The target is a four helix bundle protein from the Bacteroidota/Chlorobiota group.

Target sequence: MKENDLLTRTFTFGVNCLKFLRSLPNDPESKLIRFQLGKSATSIGANYEESQAGSSKADFKNKVKIALREARESNFWLRILEKLEGYDSEEFKALLNESAELKNILAAIVNNTKL

Starting binder sequence: DDPVADAIEKTLVKGADKLIKKAEGENKKLIKEFKSVMKDFIEEAKGDPENQRLAGSAVAAGIAYASRILQ

This is the structural model for those sequences.
Amino acid sequence: MKENDLLTRTFTFGVNCLKFLRSLPNDPESKLIRFQLGKSATSIGANYEESQAGSSKADFKNKVKIALREARESNFWLRILEKLEGYDSEEFKALLNESAELKNILAAIVNNTKL
Amino acid sequence: DDPVADAIEKTLVKGADKLIKKAEGENKKLIKEFKSVMKDFIEEAKGDPENQRLAGSAVAAGIAYASRILQ
Repeated sequence: MKENDLLTRTFTFGVNCLKFLRSLPNDPESKLIRFQLGKSATSIGANYEESQAGSSKADFKNKVKIALREARESNFWLRILEKLEGYDSEEFKALLNESAELKNILAAIVNNTKL
Repeated sequence: DDPVADAIEKTLVKGADKLIKKAEGENKKLIKEFKSVMKDFIEEAKGDPENQRLAGSAVAAGIAYASRILQ
């Protein structure tokens, strides 16, 4: 997988998060996080894909801003899971790290997209 | 019985199966995994129209992405 192919990274992140979330227990806190993270993680790629179909620079920036918000939320939920669940597997650490990297990449795109 | 969820799943299965048929190697694996996890997410979204709308959006975006990588 190419590191700089953001379409692939955001899509793959969403899929991998949903796969990981299958392993969460069914207590109320985990159910909340499973749903919220599932939503935010898949929304990163959904909004970034939409930004590629946009007709203007303003539309692109707006869609990337939404993707950034979702990446920040995904990172937040993964950090909560780290504290609550005590996960330390390589799979979990990779998801946590990728969420932070996607957040930073999307923020840079927003900051560098001048209207 | 949830006709909105059924419609979203029908779109997912029809779109994903067409692309799986074209796909090879790692791309085929990825599209199969996408189909599988999205079925679960559609089920979880049942009974909440906002979550169903988001699930539908994610399905559409994922199909568009998969179509792009198979060109």

All structures and binding effects described here are computed, not measured.

## F34A

Phe34, on binder helix 2, rests against the target's Phe11 and Val15. For the F34A variant, binding is predicted to be worse. No reliable bound arrangement emerges, but a likely reason is that alanine's methyl group cannot cover the hydrophobic surface that the ring did. The starting design remains the parent sequence, the best so far and the basis for the next variant.

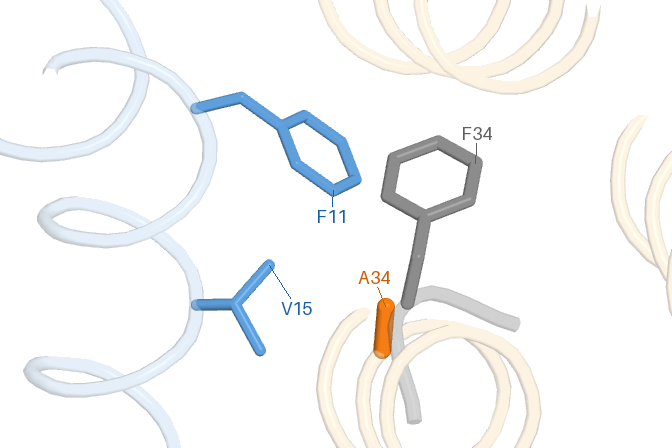
F34A beside target Phe11 and Val15, with the old side chain gray, the new one orange and target residues blue. Throughout, dashed lines are the polar contacts of just the one model drawn; the text goes by what most predictions agree on, which may be fewer bonds.

## A58Q

Ala58, on binder helix 3, only grazes target Thr42 and Ala46. Against the parent sequence, the A58Q variant loses on predicted affinity. Its placement on the target is uncertain. One possibility is that glutamine's polar amide gives up water at the interface without finding a hydrogen-bond partner.

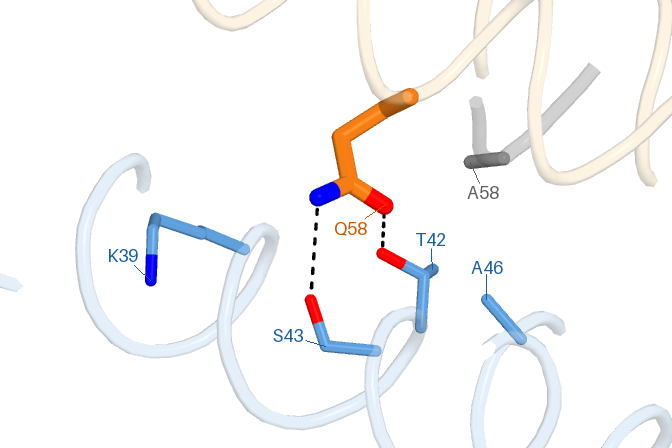
A58Q with target Lys39, Thr42, Ser43 and Ala46.

## F41L+G47K

Phe41, on binder helix 2, lies against target Phe35, Gly38 and Lys39, while Gly47 sits in a binder loop with no lasting target contact. If F41L+G47K is introduced, binding is expected to weaken. The model gives no dependable complex. Losing the aromatic ring could cost packing, and replacing a flexible glycine could strain the loop; the two effects cannot be separated.

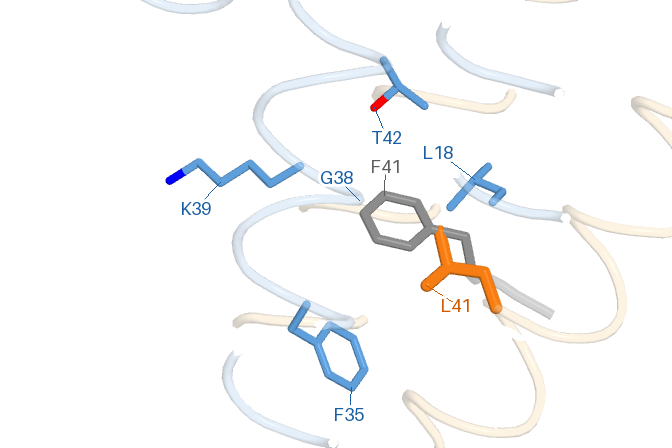
F41L with target Leu18, Phe35, Gly38, Lys39 and Thr42.

## N27M

Asn27, on binder helix 2, makes no consistent contact with the target. The N27M change seems to help predicted binding greatly, and it enters the parent sequence.

Met27 packs against target Phe11, and the binder shifts. Binder Leu30 gains target Thr12 and Val15, and binder Ile31 reaches Phe11. In exchange, binder Phe34 leaves Phe11, binder Phe41 leaves target Gly38, and binder Ser36 loses its backbone hydrogen bond to target Arg22. The flexible, nonpolar methionine probably helps build a better hydrophobic cluster around the Phe11 ring.

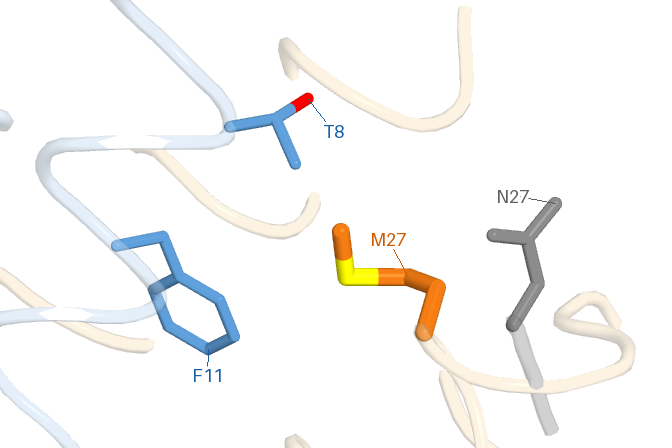
N27M with target Thr8 and Phe11.

## S36Y

Ser36, on binder helix 2, still forms a hydrogen bond with target Arg22. For the S36Y variant, modelled binding is far worse. No trustworthy structure of the complex results. Both residues carry a hydroxyl, but tyrosine holds it at the end of a large ring, which may break the bond or crowd the arginine.

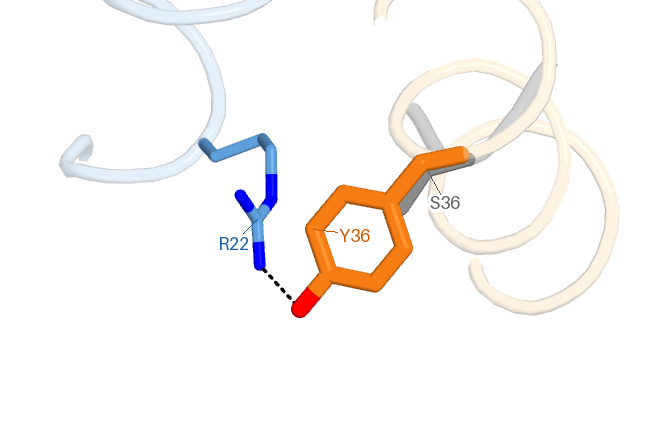
S36Y with target Arg22.

## N51Q+A61L

On binder helix 3, Asn51 touches target Phe35, and Ala61 brushes target Thr42 and Ala46. Against the parent sequence, N51Q+A61L loses heavily on computed affinity. The binder finds no well-defined position. Both changes lengthen a side chain facing the target, so crowding is plausible, though neither can be singled out.

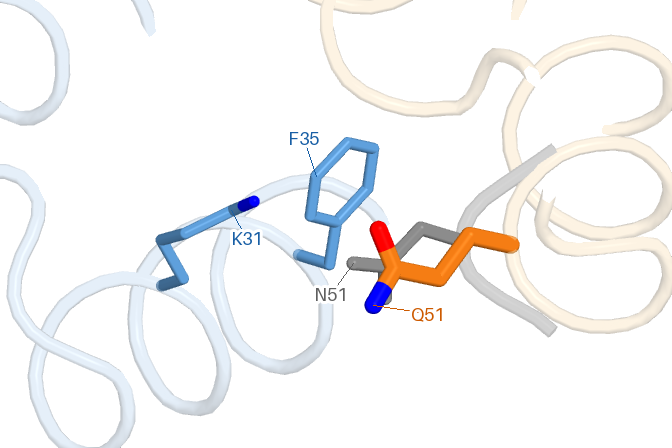
N51Q with target Lys31 and Phe35.

## A58E

In the current parent sequence, binder Ala58 sits against target Thr42. If A58E is introduced, binding is predicted to weaken sharply. New contacts cannot be assigned with confidence. Burying a carboxylate is costly, and the nearby target Lys39 apparently does not compensate. Together with A58Q, this suggests a site that disfavors long polar side chains.

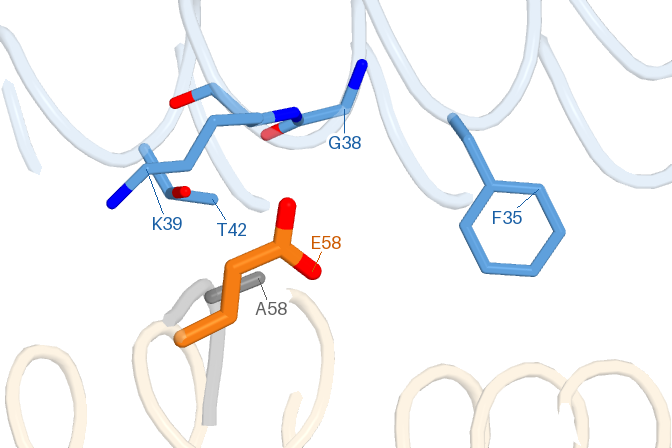
A58E with target Phe35, Gly38, Lys39 and Thr42.

## A58M+I69L

Binder Ala58 contacts target Thr42, and Ile69, near the end of binder helix 3, contacts target Leu7 and Phe11. The A58M+I69L changes seem to help modelled binding, and both are carried forward.

Met58 lies across target Gly38 and Lys39, while Leu69 keeps the isoleucine's partners and adds target Thr8. Binder Phe41 loses a contact with target Arg22. Glycine leaves a hollow on a helix surface, which methionine may fill without the cost of burying an amide or a charge. Leucine may also fit its site better, so the gain belongs to the pair.

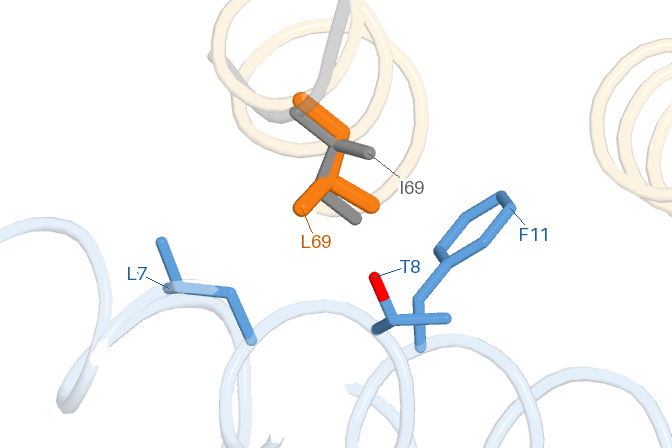
I69L with target Leu7, Thr8 and Phe11.

## V37Q

Val37, on binder helix 2, nestles among target Leu18, Lys19 and Arg22. For the V37Q variant, the interface is predicted to bind far worse. No convincing complex is found. Lysine and arginine have nonpolar stems beneath their charged tips, and with Leu18 these probably suit compact valine better than longer, polar glutamine.

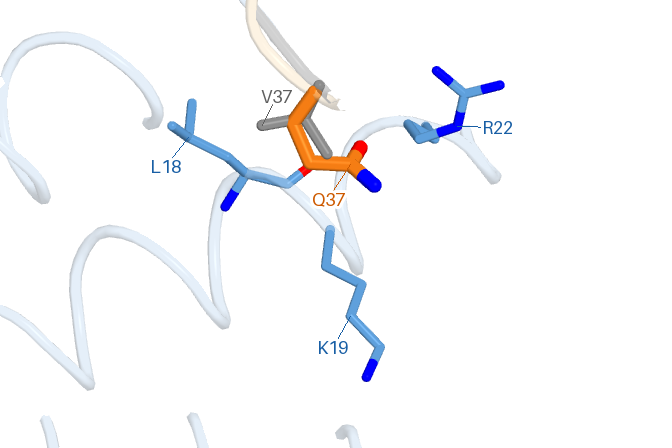
V37Q with target Leu18, Lys19 and Arg22.

## Y65T

Tyr65, on binder helix 3, touches target Phe11, Gly45, Ala46 and Glu49. Against the parent sequence, the Y65T variant wins on predicted affinity by a wide margin and replaces it.

Thr65 retains contact with Phe11 and Gly45 and forms a hydrogen bond to the backbone of Ala46. Binder Ala61 now meets target Thr42, and binder Asp40 packs against target Arg22, although the salt bridge from binder Arg68 to target Glu49 is lost. The smaller side chain may let the helices settle closer, which would outweigh that exposed charge pair.

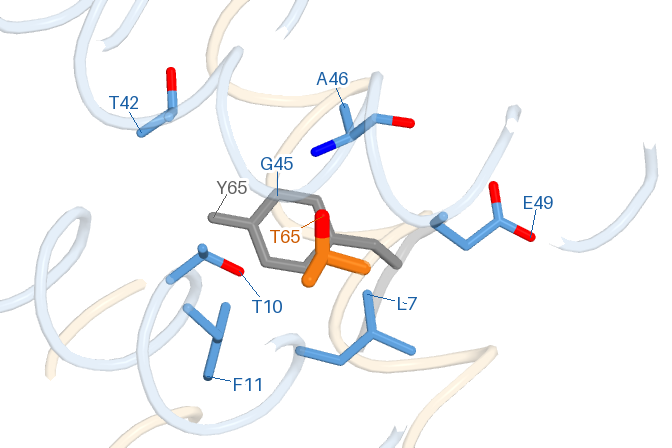
Y65T with target residues including Phe11, Gly45, Ala46 and Glu49.

## M58F+A61Y

Binder Met58 covers target Gly38 and Lys39, and binder Ala61 rests on target Thr42. If M58F+A61Y is introduced, binding is expected to weaken.

Phe58 adds target Leu18 and Phe35, Tyr61 adds target Ser43 and Ala46, and binder Thr65 gains a hydrogen bond to the backbone of target Gly45. However, binder Phe41 parts from target Leu21, and binder Ser57 from Lys39. The rings may make their contacts at the expense of the surrounding fit.

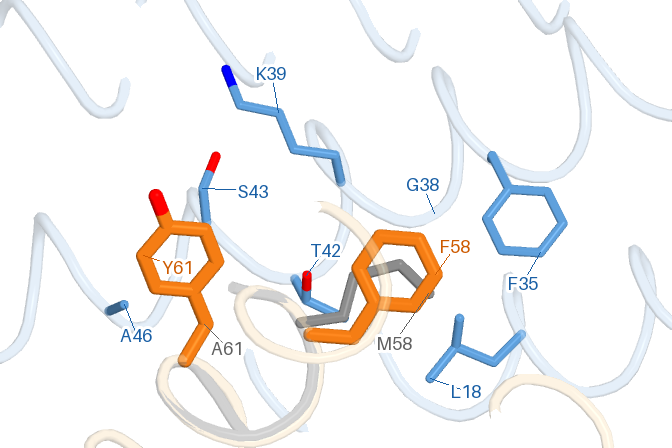
M58F+A61Y with target residues including Leu18, Phe35, Lys39, Thr42 and Ala46.

## E44D

Glu44, on binder helix 2, touches target Lys31 and Phe35 and forms a salt bridge with target Arg34. The E44D change seems to do little to predicted binding, so the parent sequence keeps glutamate.

Asp44 holds on to Arg34 and Phe35 and engages Lys31 through a salt bridge and a backbone hydrogen bond. Binder Arg68 also reaches target Gln52. These additions bring no clear benefit, suggesting that either acid can serve this basic patch.

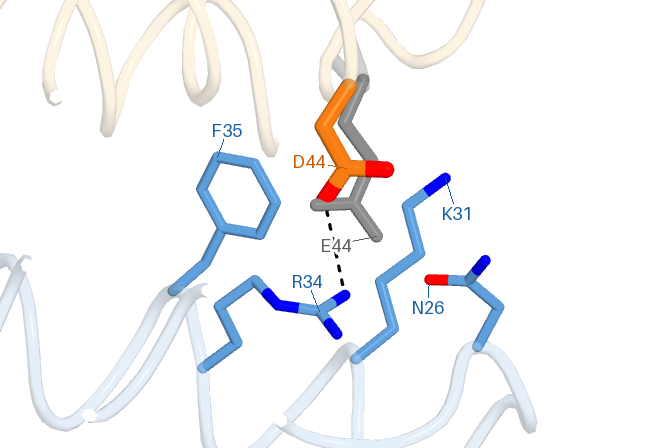
E44D with target Asn26, Lys31, Arg34 and Phe35.

## N51D+M58W

Binder Asn51 leans on target Phe35, and binder Met58 on target Gly38 and Lys39. For the N51D+M58W variant, computed binding is far worse.

Asp51 keeps Phe35 and forms a salt bridge with target Lys31, while Trp58 extends to target Leu18 and Phe35. Meanwhile, binder Met38 loses Leu18, and binder Glu44 loses its packing against Lys31 and Phe35. The new side chains appear to compete with their own neighbors for partners, and either change could be responsible.

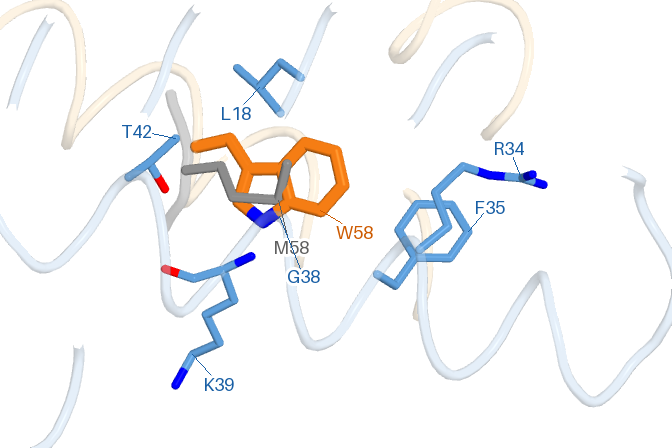
M58W with target residues including Leu18, Phe35, Gly38 and Lys39.

## M27N+A61H

Binder Met27 contacts target Phe11, and binder Ala61 contacts target Thr42. Against the parent sequence, M27N+A61H roughly ties on predicted affinity, and neither change is kept.

Asn27 has no stable partner, and binder Leu69 also loses Phe11. His61 touches target Thr42, Ser43 and Ala46, with a hydrogen bond to Ser43. Histidine may be offsetting the loss of methionine, or Met27 may matter less in this background; the paired changes leave that open.

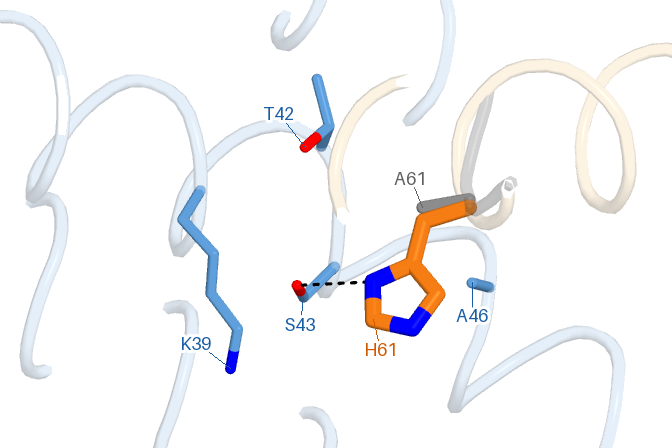
A61H with target Lys39, Thr42, Ser43 and Ala46.

## N51L

Binder Asn51, which lies against target Phe35, now changes alone. If N51L is introduced, binding is expected to stay about the same, so the parent sequence stands. Leu51 keeps Phe35 and adds target Lys31. The position seems to accept a polar or nonpolar side chain of this size, perhaps because it is partly exposed to water.

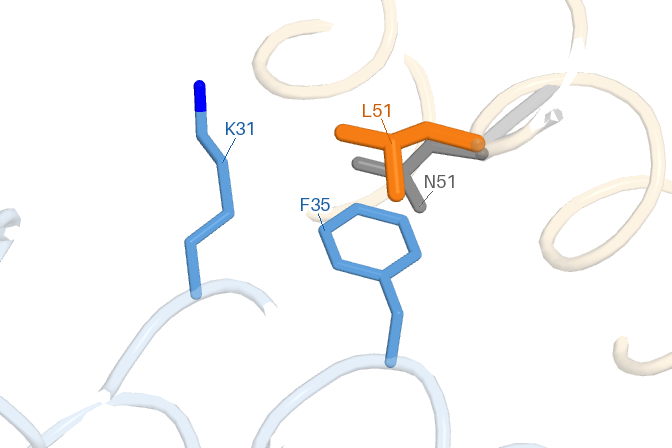
N51L with target Lys31 and Phe35.

## M38W+L54R

Met38, on binder helix 2, touches target Leu18, and Leu54, on binder helix 3, touches target Phe35 and Lys39. The M38W+L54R changes seem to hurt predicted binding badly. The bound geometry is unresolved. Tryptophan may be too bulky, and arginine would put a positive charge near Lys39, so either or both could explain the loss.

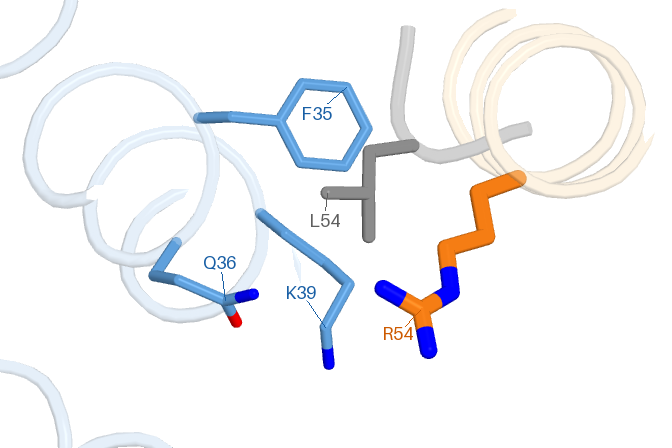
L54R with target Phe35, Gln36 and Lys39.

## A61I

Binder Ala61 presents its methyl group to target Thr42. For the A61I variant, the interface is predicted to bind worse.

Ile61 reaches target Lys39, Thr42 and Ala46, and binder Arg68 regains its salt bridge with target Glu49. But binder Thr65 loses both target Gly45 and its hydrogen bond to the Ala46 backbone, and binder Ile31 leaves target Phe11. The branched side chain probably acts as a wedge, disturbing the fit that came with Y65T.

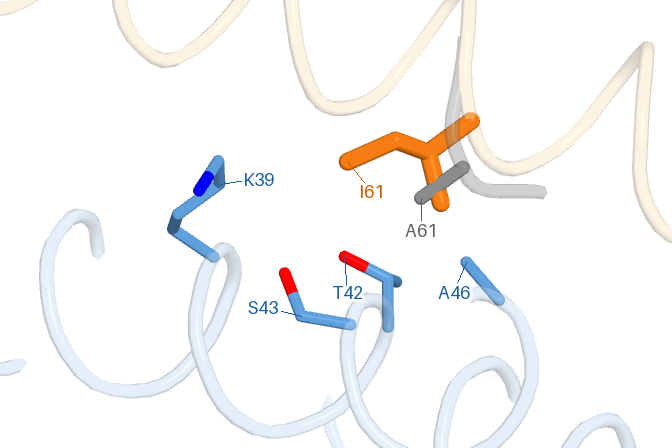
A61I with target Lys39, Thr42, Ser43 and Ala46.

## The final design and what the target favors

The best design of the series carries N27M+A58M+Y65T+I69L. It is predicted to bind far better than the start, and its interface is modelled with confidence.

Final binder sequence: DDPVADAIEKTLVKGADKLIKKAEGEMKKLIKEFKSVMKDFIEEAKGDPENQRLAGSMVAAGIATASRLLQ

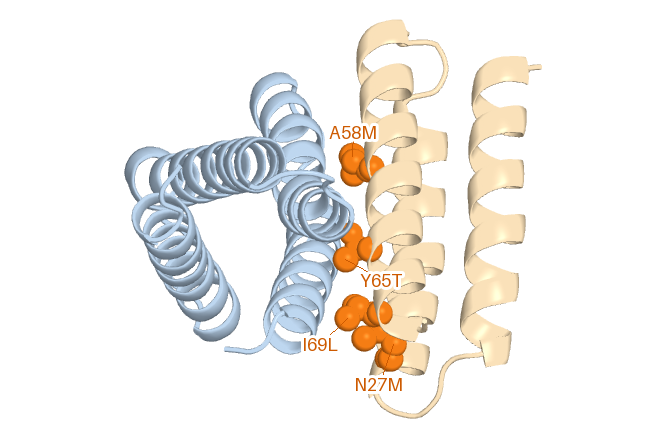
The whole final complex, with the target pale blue, the binder pale orange and the side chains that differ from the start as orange spheres.

The predictions favor nonpolar coverage along binder helices 2 and 3. Binder Met27, Leu30, Ile31, Ala66 and Leu69 surround target Phe11. Binder Phe34, Val37, Met38 and Phe41 gather around target Leu18, while binder Leu54 and Met58 between them cover target Phe35, Gly38 and Lys39.

Near target Thr42, Gly45 and Ala46, they favor small side chains: alanine at binder position 61 and a hydrogen-bonding threonine at 65, although histidine at 61 remains a possibility. Acidic binder residues at 33, 40 and 44 pair with target Lys19, Arg22 and Arg34, respectively. Binder position 44 accepts either acid, and 51 accepts asparagine or leucine.

On the binder, the predictions argue against alanine at 34, tyrosine at 36, glutamine at 37, glutamine or glutamate at 58, and isoleucine at 61. Aromatic rings at 58 also look unfavorable, though they appear only in paired changes. Overall, they favor side chains that fit the available space and leave their neighbors' contacts intact.